The surface this nanobody covers is a largely hydrophobic patch of helices, strands and loops on the catalytic domain of a resolvase/invertase-type recombinase from Bacillota.

Target sequence: MEKYGYIRVSTKDQNPERQSAAFEKYGIRSENVYLDKASGKNFERPAYQKMLKMVKKGDVITIKSIDRLGRNYGEILDQWRFITKDLSAGIEVLDIIILFI

Starting nanobody: EVQLVESGGGLVQAGGSLRLSCAASGRTDLTLLMGWFRQAPGKERTFVARITSAGLTTYYADSVKGRFTISRDNAKNTVYLQMNSLKPEDTAIYYCAALYLDPGLSITRYWGQGTQVTVSS

Modelled complex:
Amino acid sequence: MEKYGYIRVSTKDQNPERQSAAFEKYGIRSENVYLDKASGKNFERPAYQKMLKMVKKGDVITIKSIDRLGRNYGEILDQWRFITKDLSAGIEVLDIIILFI
Amino acid sequence: EVQLVESGGGLVQAGGSLRLSCAASGRTDLTLLMGWFRQAPGKERTFVARITSAGLTTYYADSVKGRFTISRDNAKNTVYLQMNSLKPEDTAIYYCAALYLDPGLSITRYWGQGTQVTVSS
């Protein structure tokens, strides 16, 4: 079982080291963290796709918020289903885990 | 809309076991997280256990670690709580809860109606 982290930042400079440090607390090695810098309306996510090719059954992908999977409900649903049903992998969403305590 | 239905509660002697079930129905494709809370008489509702949608990551309150096991059958959209080595202090109404992603991208928490667990000494 491998643990992956996915980071997607907007056109504005975000601090990816801070998100990587947060992932390290969840047992995610830095080499398993994938980052995309999105510009404008571009939906291309080369690091995300690269990560998905490495993911095996039983692996877990960690993201900060659900909107990292897509820009709208349909895209999020499609990616959620693909990861959880087609790849048989887990998704952890950091922002919602803390709401469930 | 999602509906949660708990079952499996009852009366059991200390040291015994029970298995609770929580069946989710409705629009379940983006049920992000499910879990169990409990409320003892006169107390606040407290966290017991949670499980992710794929069933691969679990987390437990310290008071139940090693005794309770949460699991999930994704084909049935059902979450289970296996409760072993039950103690009188486990007596409570047990509530299933789920976080659901709405089409407007807001996150809504749903609760079941609860199931009573009573552990006699």

Numbering is sequential along each chain, with no antibody scheme. Every structure and binding outcome here is computed, not measured.

## Design 1: Leu56 to Ile

Leu56 in CDR2 lies against target Gly58, Ala89 and Gly90. When Ile is introduced here, predicted binding is essentially unchanged from the starting design, which remains the running best. Ile keeps the first two contacts, apparently enough for this shallow patch.

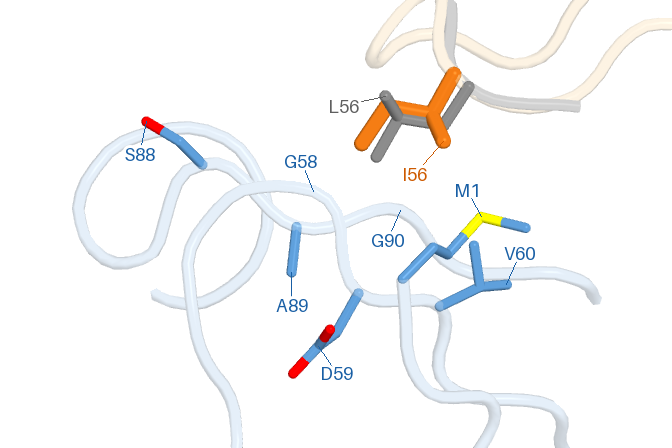
Leu56 to Ile near target Gly58, Ala89 and Gly90, with the old side chain gray, the new one orange and target residues blue. Only one of the repeated predictions is pictured each time, with dashes for its possible hydrogen bonds; the text follows the consensus of the predictions, so the two can differ.

## Design 2: Leu56 to Glu, Ile107 to Glu

Leu56 covers that same patch, and Ile107 in CDR3 meets target Ile96. With Glu at both, the predicted affinity is compromised. Glu56 reaches only target Gly90, while Glu107 stays on Ile96. Either carboxylate may be costly against nonpolar surface.

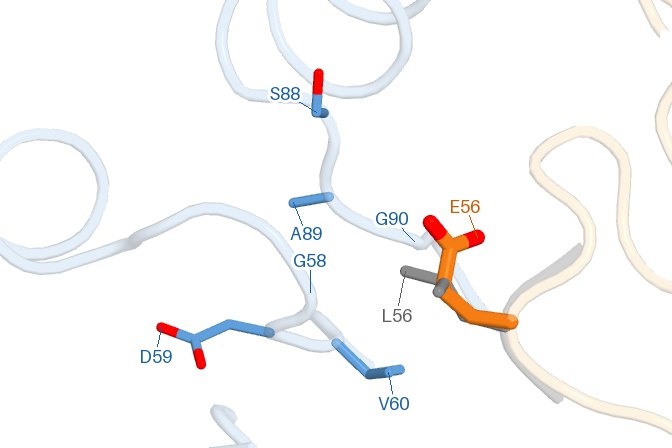
Leu56 to Glu near target Gly58, Ala89 and Gly90.

## Design 3: Thr52 to Lys

Thr52 in CDR2 grazes target Ile91 and Glu92. Now, with Lys here, modelled binding gets much worse. Lys forms a salt bridge with target Glu92, but binder Leu30, Phe37 and Leu56 all lose contacts, suggesting that the long side chain disturbs the fit.

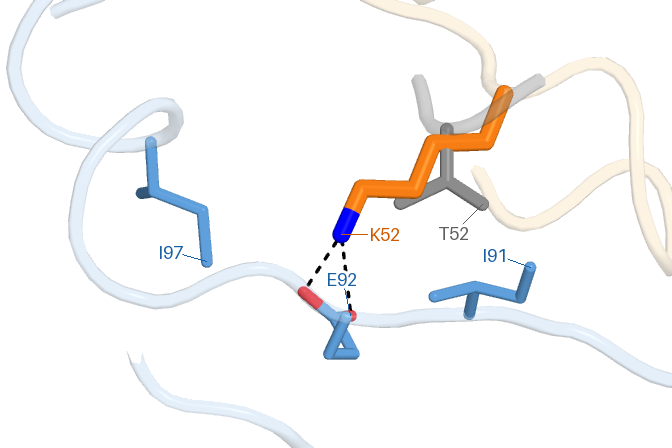
Thr52 to Lys beside target Ile91 and Glu92.

## Design 4: Arg109 to Gln

Arg109 in CDR3 hydrogen-bonds to the backbone of target Leu99. Swapping in Gln is expected to leave a weaker binder. Gln touches target Phe100 but gives up the hydrogen bond, probably for lack of reach.

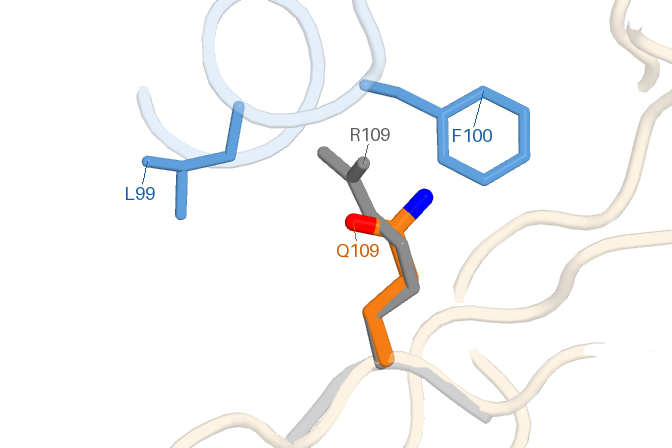
Arg109 to Gln beside target Leu99 and Phe100.

## Design 5: Leu33 to Phe, Asp102 to Trp

Leu33 in CDR1 rests on target Phe100, and Asp102 in CDR3 brushes Tyr73. When Phe33 and Trp102 are introduced, predicted binding is weakened. Phe adds target Trp80 and Ile96, while Trp remains peripheral. Binder Leu30 loses target Trp80, perhaps through crowding, though either substitution could be responsible.

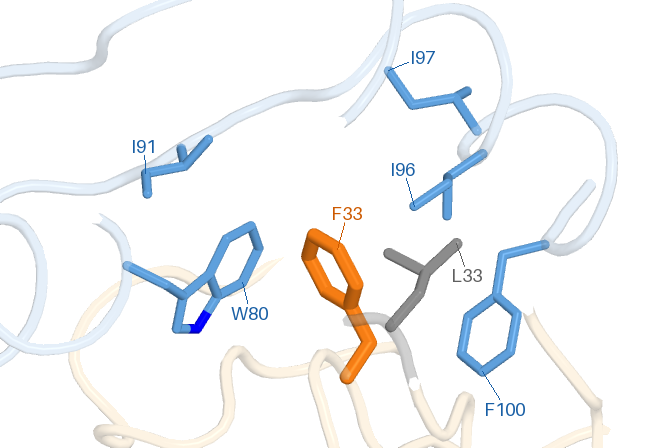
Leu33 to Phe among target Trp80, Ile96 and Phe100.

## Design 6: Leu33 to Met

Here Leu33, the partner of target Phe100, becomes Met. The predicted affinity is about the same. Met keeps that contact and adds target Ile96, so a flexible hydrophobe of similar size seems to serve equally well.

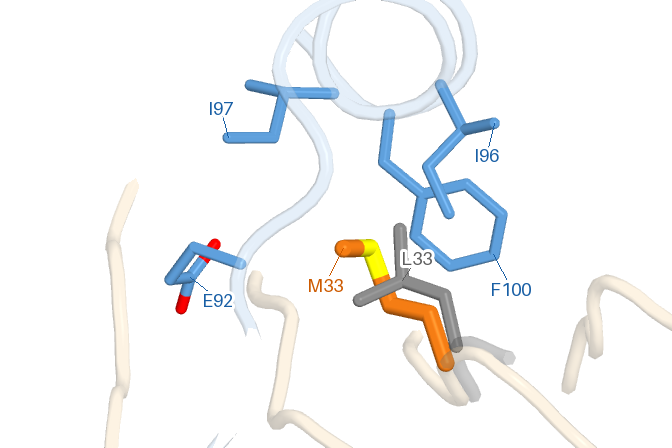
Leu33 to Met beside target Ile96 and Phe100.

## Design 7: Ala98 to Glu, Ile107 to Leu

In CDR3, Ala98 is at the fringe of target Phe100, and Ile107 contacts Ile96. With Glu98 and Leu107, modelled binding gets worse. Both keep the same partners, so the contacts do not explain the decline.

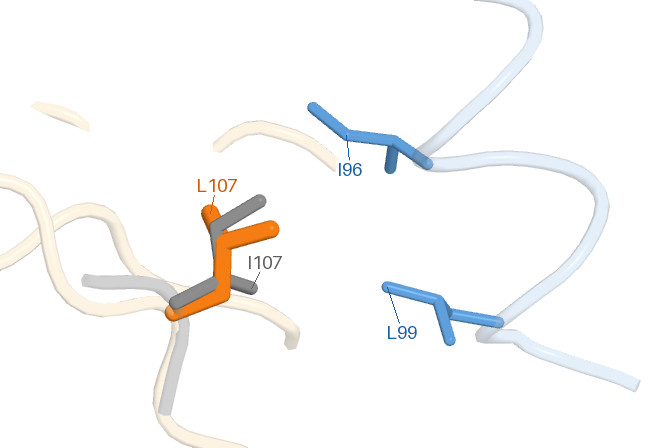
Ile107 to Leu near target Ile96 and Leu99.

## Design 8: Ser53 to Tyr

Ser53 in CDR2 sits against target Trp80. Swapping in Tyr should leave a roughly equal binder, by prediction. The ring extends to target Thr84, so there seems to be room here but little reward for filling it.

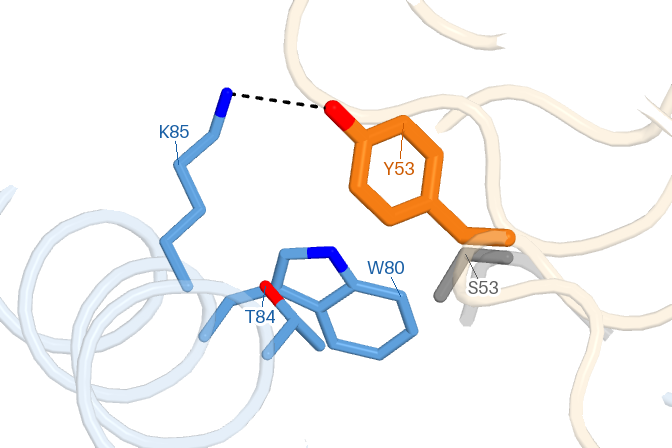
Ser53 to Tyr beside target Trp80 and Thr84.

## Design 9: Leu99 to Ala

The binder's Leu99, in CDR3, touches target Ile96 and Phe100. When Ala is introduced, predicted binding is improved, and this becomes the running best. Ala keeps only Phe100. However, binder Phe47 gains target Phe100, Arg50 gains target Ile97, and the Leu101 backbone hydrogen-bonds to target Tyr73. Although a few other contacts go, trimming the side chain may let its neighbours settle better.

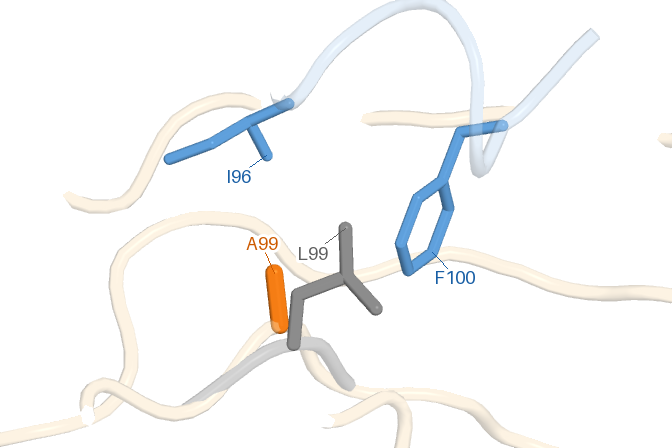
Binder Leu99 to Ala beside target Ile96 and Phe100.

## Design 10: Leu101 to Lys

Leu101 in CDR3 contacts target Ile66 and Tyr73 and makes that backbone hydrogen bond. The predicted affinity with Lys is compromised. Lys retains both partners but loses the bond, and binder Leu105 leaves target Tyr73 and Ile76. A charge probably suits this hydrophobic helical surface poorly.

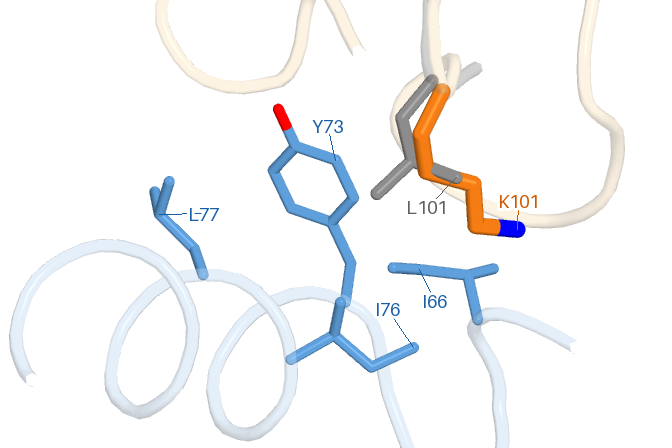
Leu101 to Lys among target Ile66, Tyr73 and Ile76.

## Design 11: Gly35 to Trp, Arg109 to Phe

Gly35 in CDR1 skims target Phe100, which Arg109 also touches while bonding to the target's Leu99 backbone. With Trp35 and Phe109, modelled binding gets far worse. Both rings reach target Ile96 and Phe100, but the hydrogen bond disappears and binder Leu33 loses Phe100. Crowding and the missing bond may both contribute.

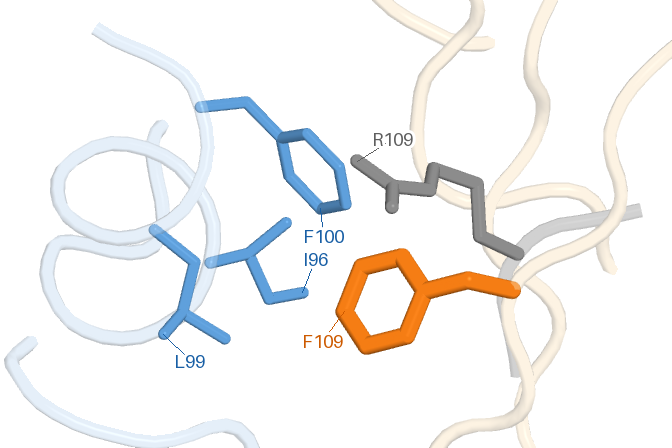
Arg109 to Phe near target Ile96, Leu99 and Phe100.

## Design 12: Gly35 to Arg

Gly35, at the margin of target Phe100, now changes alone. Swapping in Arg is predicted to leave a much weaker binder. Arg meets the ring, but the binder shifts, and framework residues Phe37 and Phe47 lose target Phe100 and Ile101, respectively. The Trp and Arg designs both suggest that position 35 has no room for bulk.

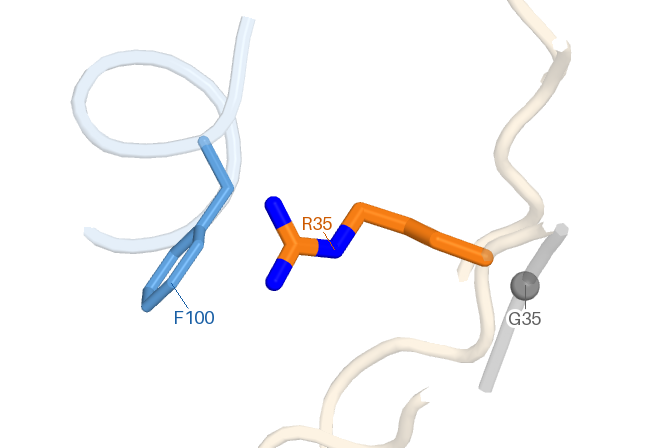
Gly35 to Arg beside target Phe100.

## Design 13: Leu33 to Phe, Leu56 to Ala

In the running best, Leu33 contacts target Ile96 and Phe100, and Leu56 covers Gly58 and Ala89. When Phe33 and Ala56 are introduced, predicted binding is greatly weakened. Phe trades target Phe100 for Glu92, and Ala only grazes Gly90. Hydrophobic contact thins at two sites, and either could matter.

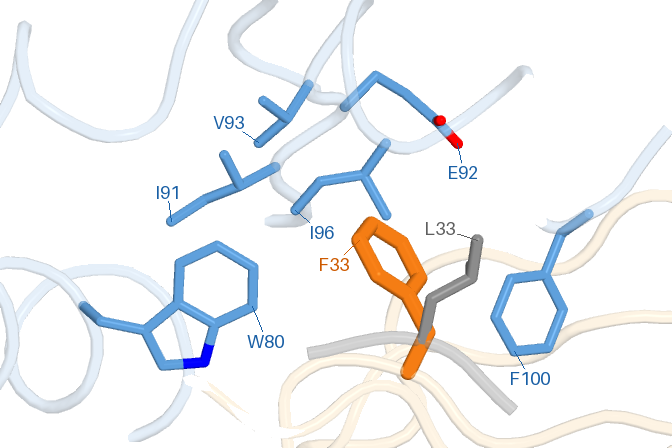
Leu33 to Phe among target Glu92, Ile96 and Phe100.

## Design 14: Arg50 to Val, Pro103 to Leu

Arg50 in CDR2 lies along target Ile97 and Phe100, hydrogen-bonding to the latter's backbone, while Pro103 in CDR3 meets Tyr73. With Val50 and Leu103, the predicted affinity is compromised. Val keeps only its nonpolar contact with target Phe100, and Leu stays on Tyr73. The lost bond is a plausible cause, as is a looser loop without proline.

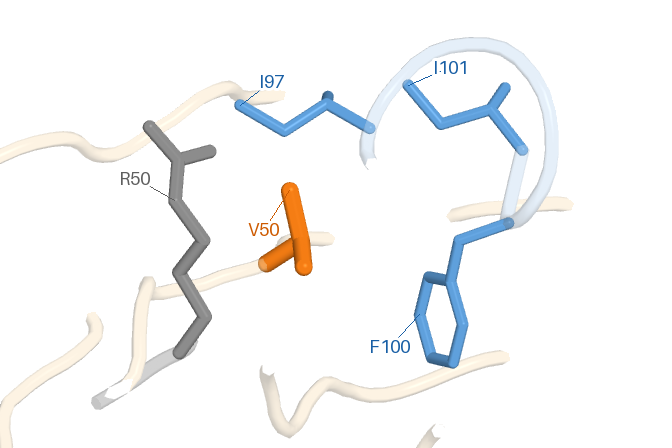
Arg50 to Val near target Ile97, Phe100 and Ile101.

## Design 15: Leu32 to Arg

Leu32 in CDR1 nestles against target Trp80 and Ile96. With Arg here, modelled binding gets far worse. No reliable binding arrangement emerges, so its contacts are unknown, but burying a charge among these hydrophobes is likely to be costly.

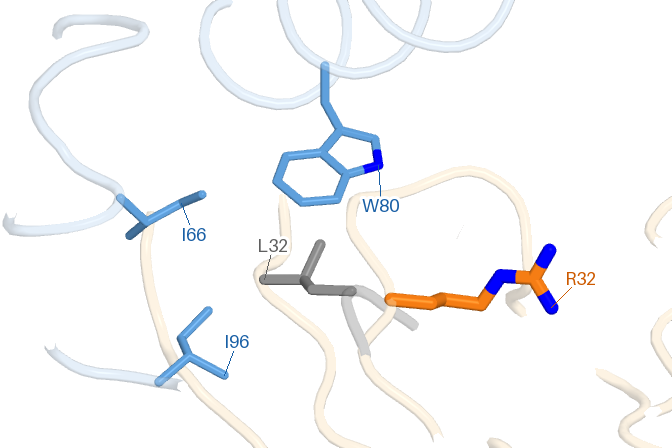
Leu32 to Arg, laid onto the earlier design's pose, near target Ile66, Trp80 and Ile96.

## Design 16: Ala54 to Thr, Leu56 to Ile

In CDR2, Ala54 touches target Thr84, and Leu56 touches Gly58 and Ala89. Swapping in Thr54 and Ile56 is predicted to leave a stronger binder, and both are carried forward. Their partners are unchanged, while binder Ile107 gains target Leu99. These beta-branched residues may fit more snugly. Ile56 alone was neutral earlier, but Thr54 is never tested alone, so the credit stays with the pair.

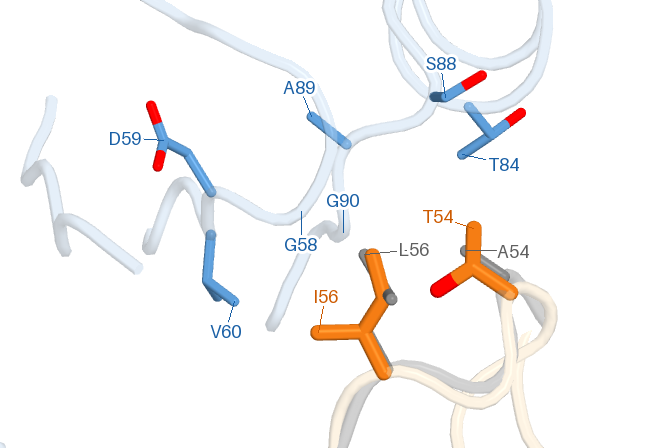
Ala54 to Thr and Leu56 to Ile near target Gly58, Thr84 and Ala89.

## Design 17: Thr52 to Gly

Thr52 makes only glancing contact with target Ile91 and Glu92. When Gly is introduced, predicted binding is improved, giving a new running best. Gly makes no lasting contact itself, but binder Leu33 gains target Ile97 and Thr57 gains target Val60. Removing the side chain probably allows a closer approach, consistent with the setback from Lys.

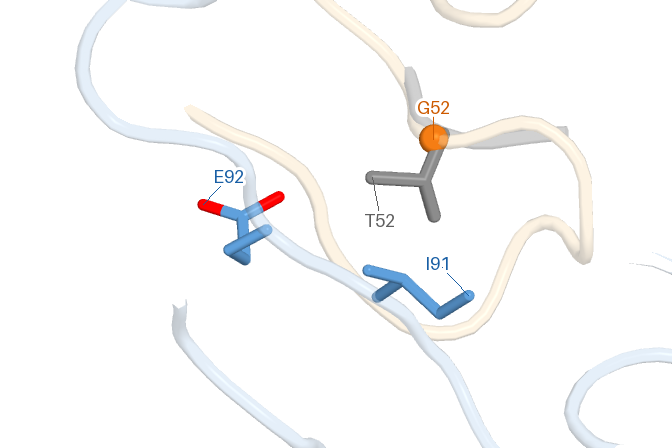
Thr52 to Gly beside target Ile91 and Glu92.

## Design 18: Met34 to Asp, Thr57 to Gln

Met34 in CDR1 hardly reaches target Phe100, while Thr57 in CDR2 contacts Val60 and hydrogen-bonds to Glu92. With Asp34 and Gln57, the predicted affinity is compromised. Both preserve these contacts, but binder Leu32, Arg50 and Leu101 each lose one. Met34 usually points into a nanobody's core, so Asp may unsettle the fold, though its effect is not isolated.

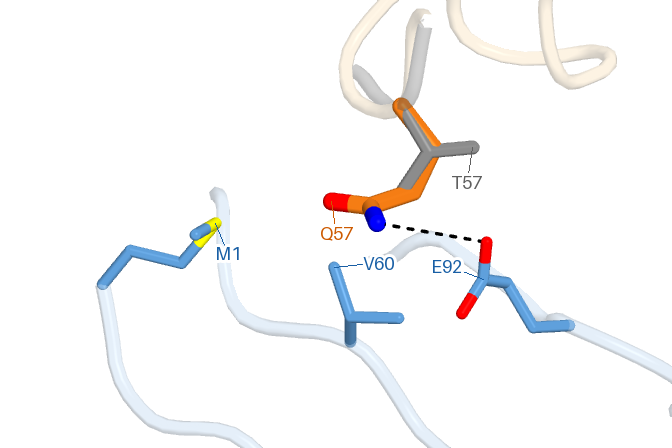
Thr57 to Gln beside target Val60 and Glu92.

## What the target wants

The best design overall is design 17, combining Thr52 to Gly, Ala54 to Thr, Leu56 to Ile and Leu99 to Ala. It is predicted to bind far better than the start, with a confidently modelled interface.

Final sequence: EVQLVESGGGLVQAGGSLRLSCAASGRTDLTLLMGWFRQAPGKERTFVARIGSTGITTYYADSVKGRFTISRDNAKNTVYLQMNSLKPEDTAIYYCAAAYLDPGLSITRYWGQGTQVTVSS

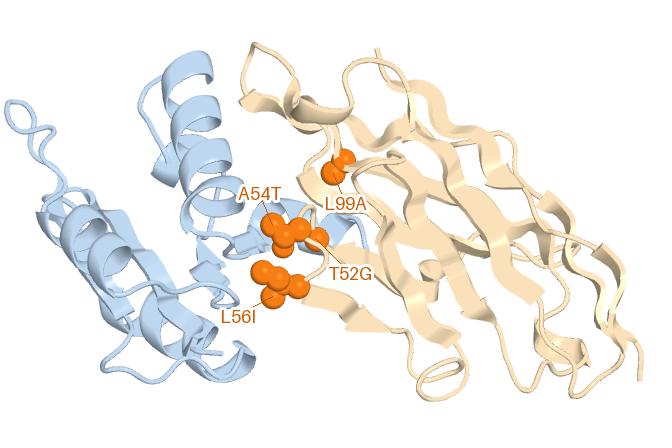
The final complex, with the target pale blue, the binder pale orange and side chains that differ from the start as orange spheres.

The predictions favor a close hydrophobic fit around target Phe100, which is surrounded by binder Leu33, Phe37, Phe47, Ala97 and Ala99. They favor medium-sized hydrophobes at binder position 32 against target Trp80 and Ile96, at 33 against Phe100, and at 101 against Ile66 and Tyr73. In CDR2, they favor Thr54 together with Ile56, facing target Thr84 and Ala89. The best model also holds the target backbone through binder Arg50 and Arg109, hydrogen-bonds Thr57 to target Glu92, and pairs binder Asp29 with target Arg81.

Small residues are favored at binder positions 35, 52 and 99. The changes to avoid, on these predictions, are bulk at 35 or 52, charge on the hydrophobic face, and loss of the arginine hydrogen bonds. An extra contact, even a salt bridge, is not expected to help if it costs the surrounding fit.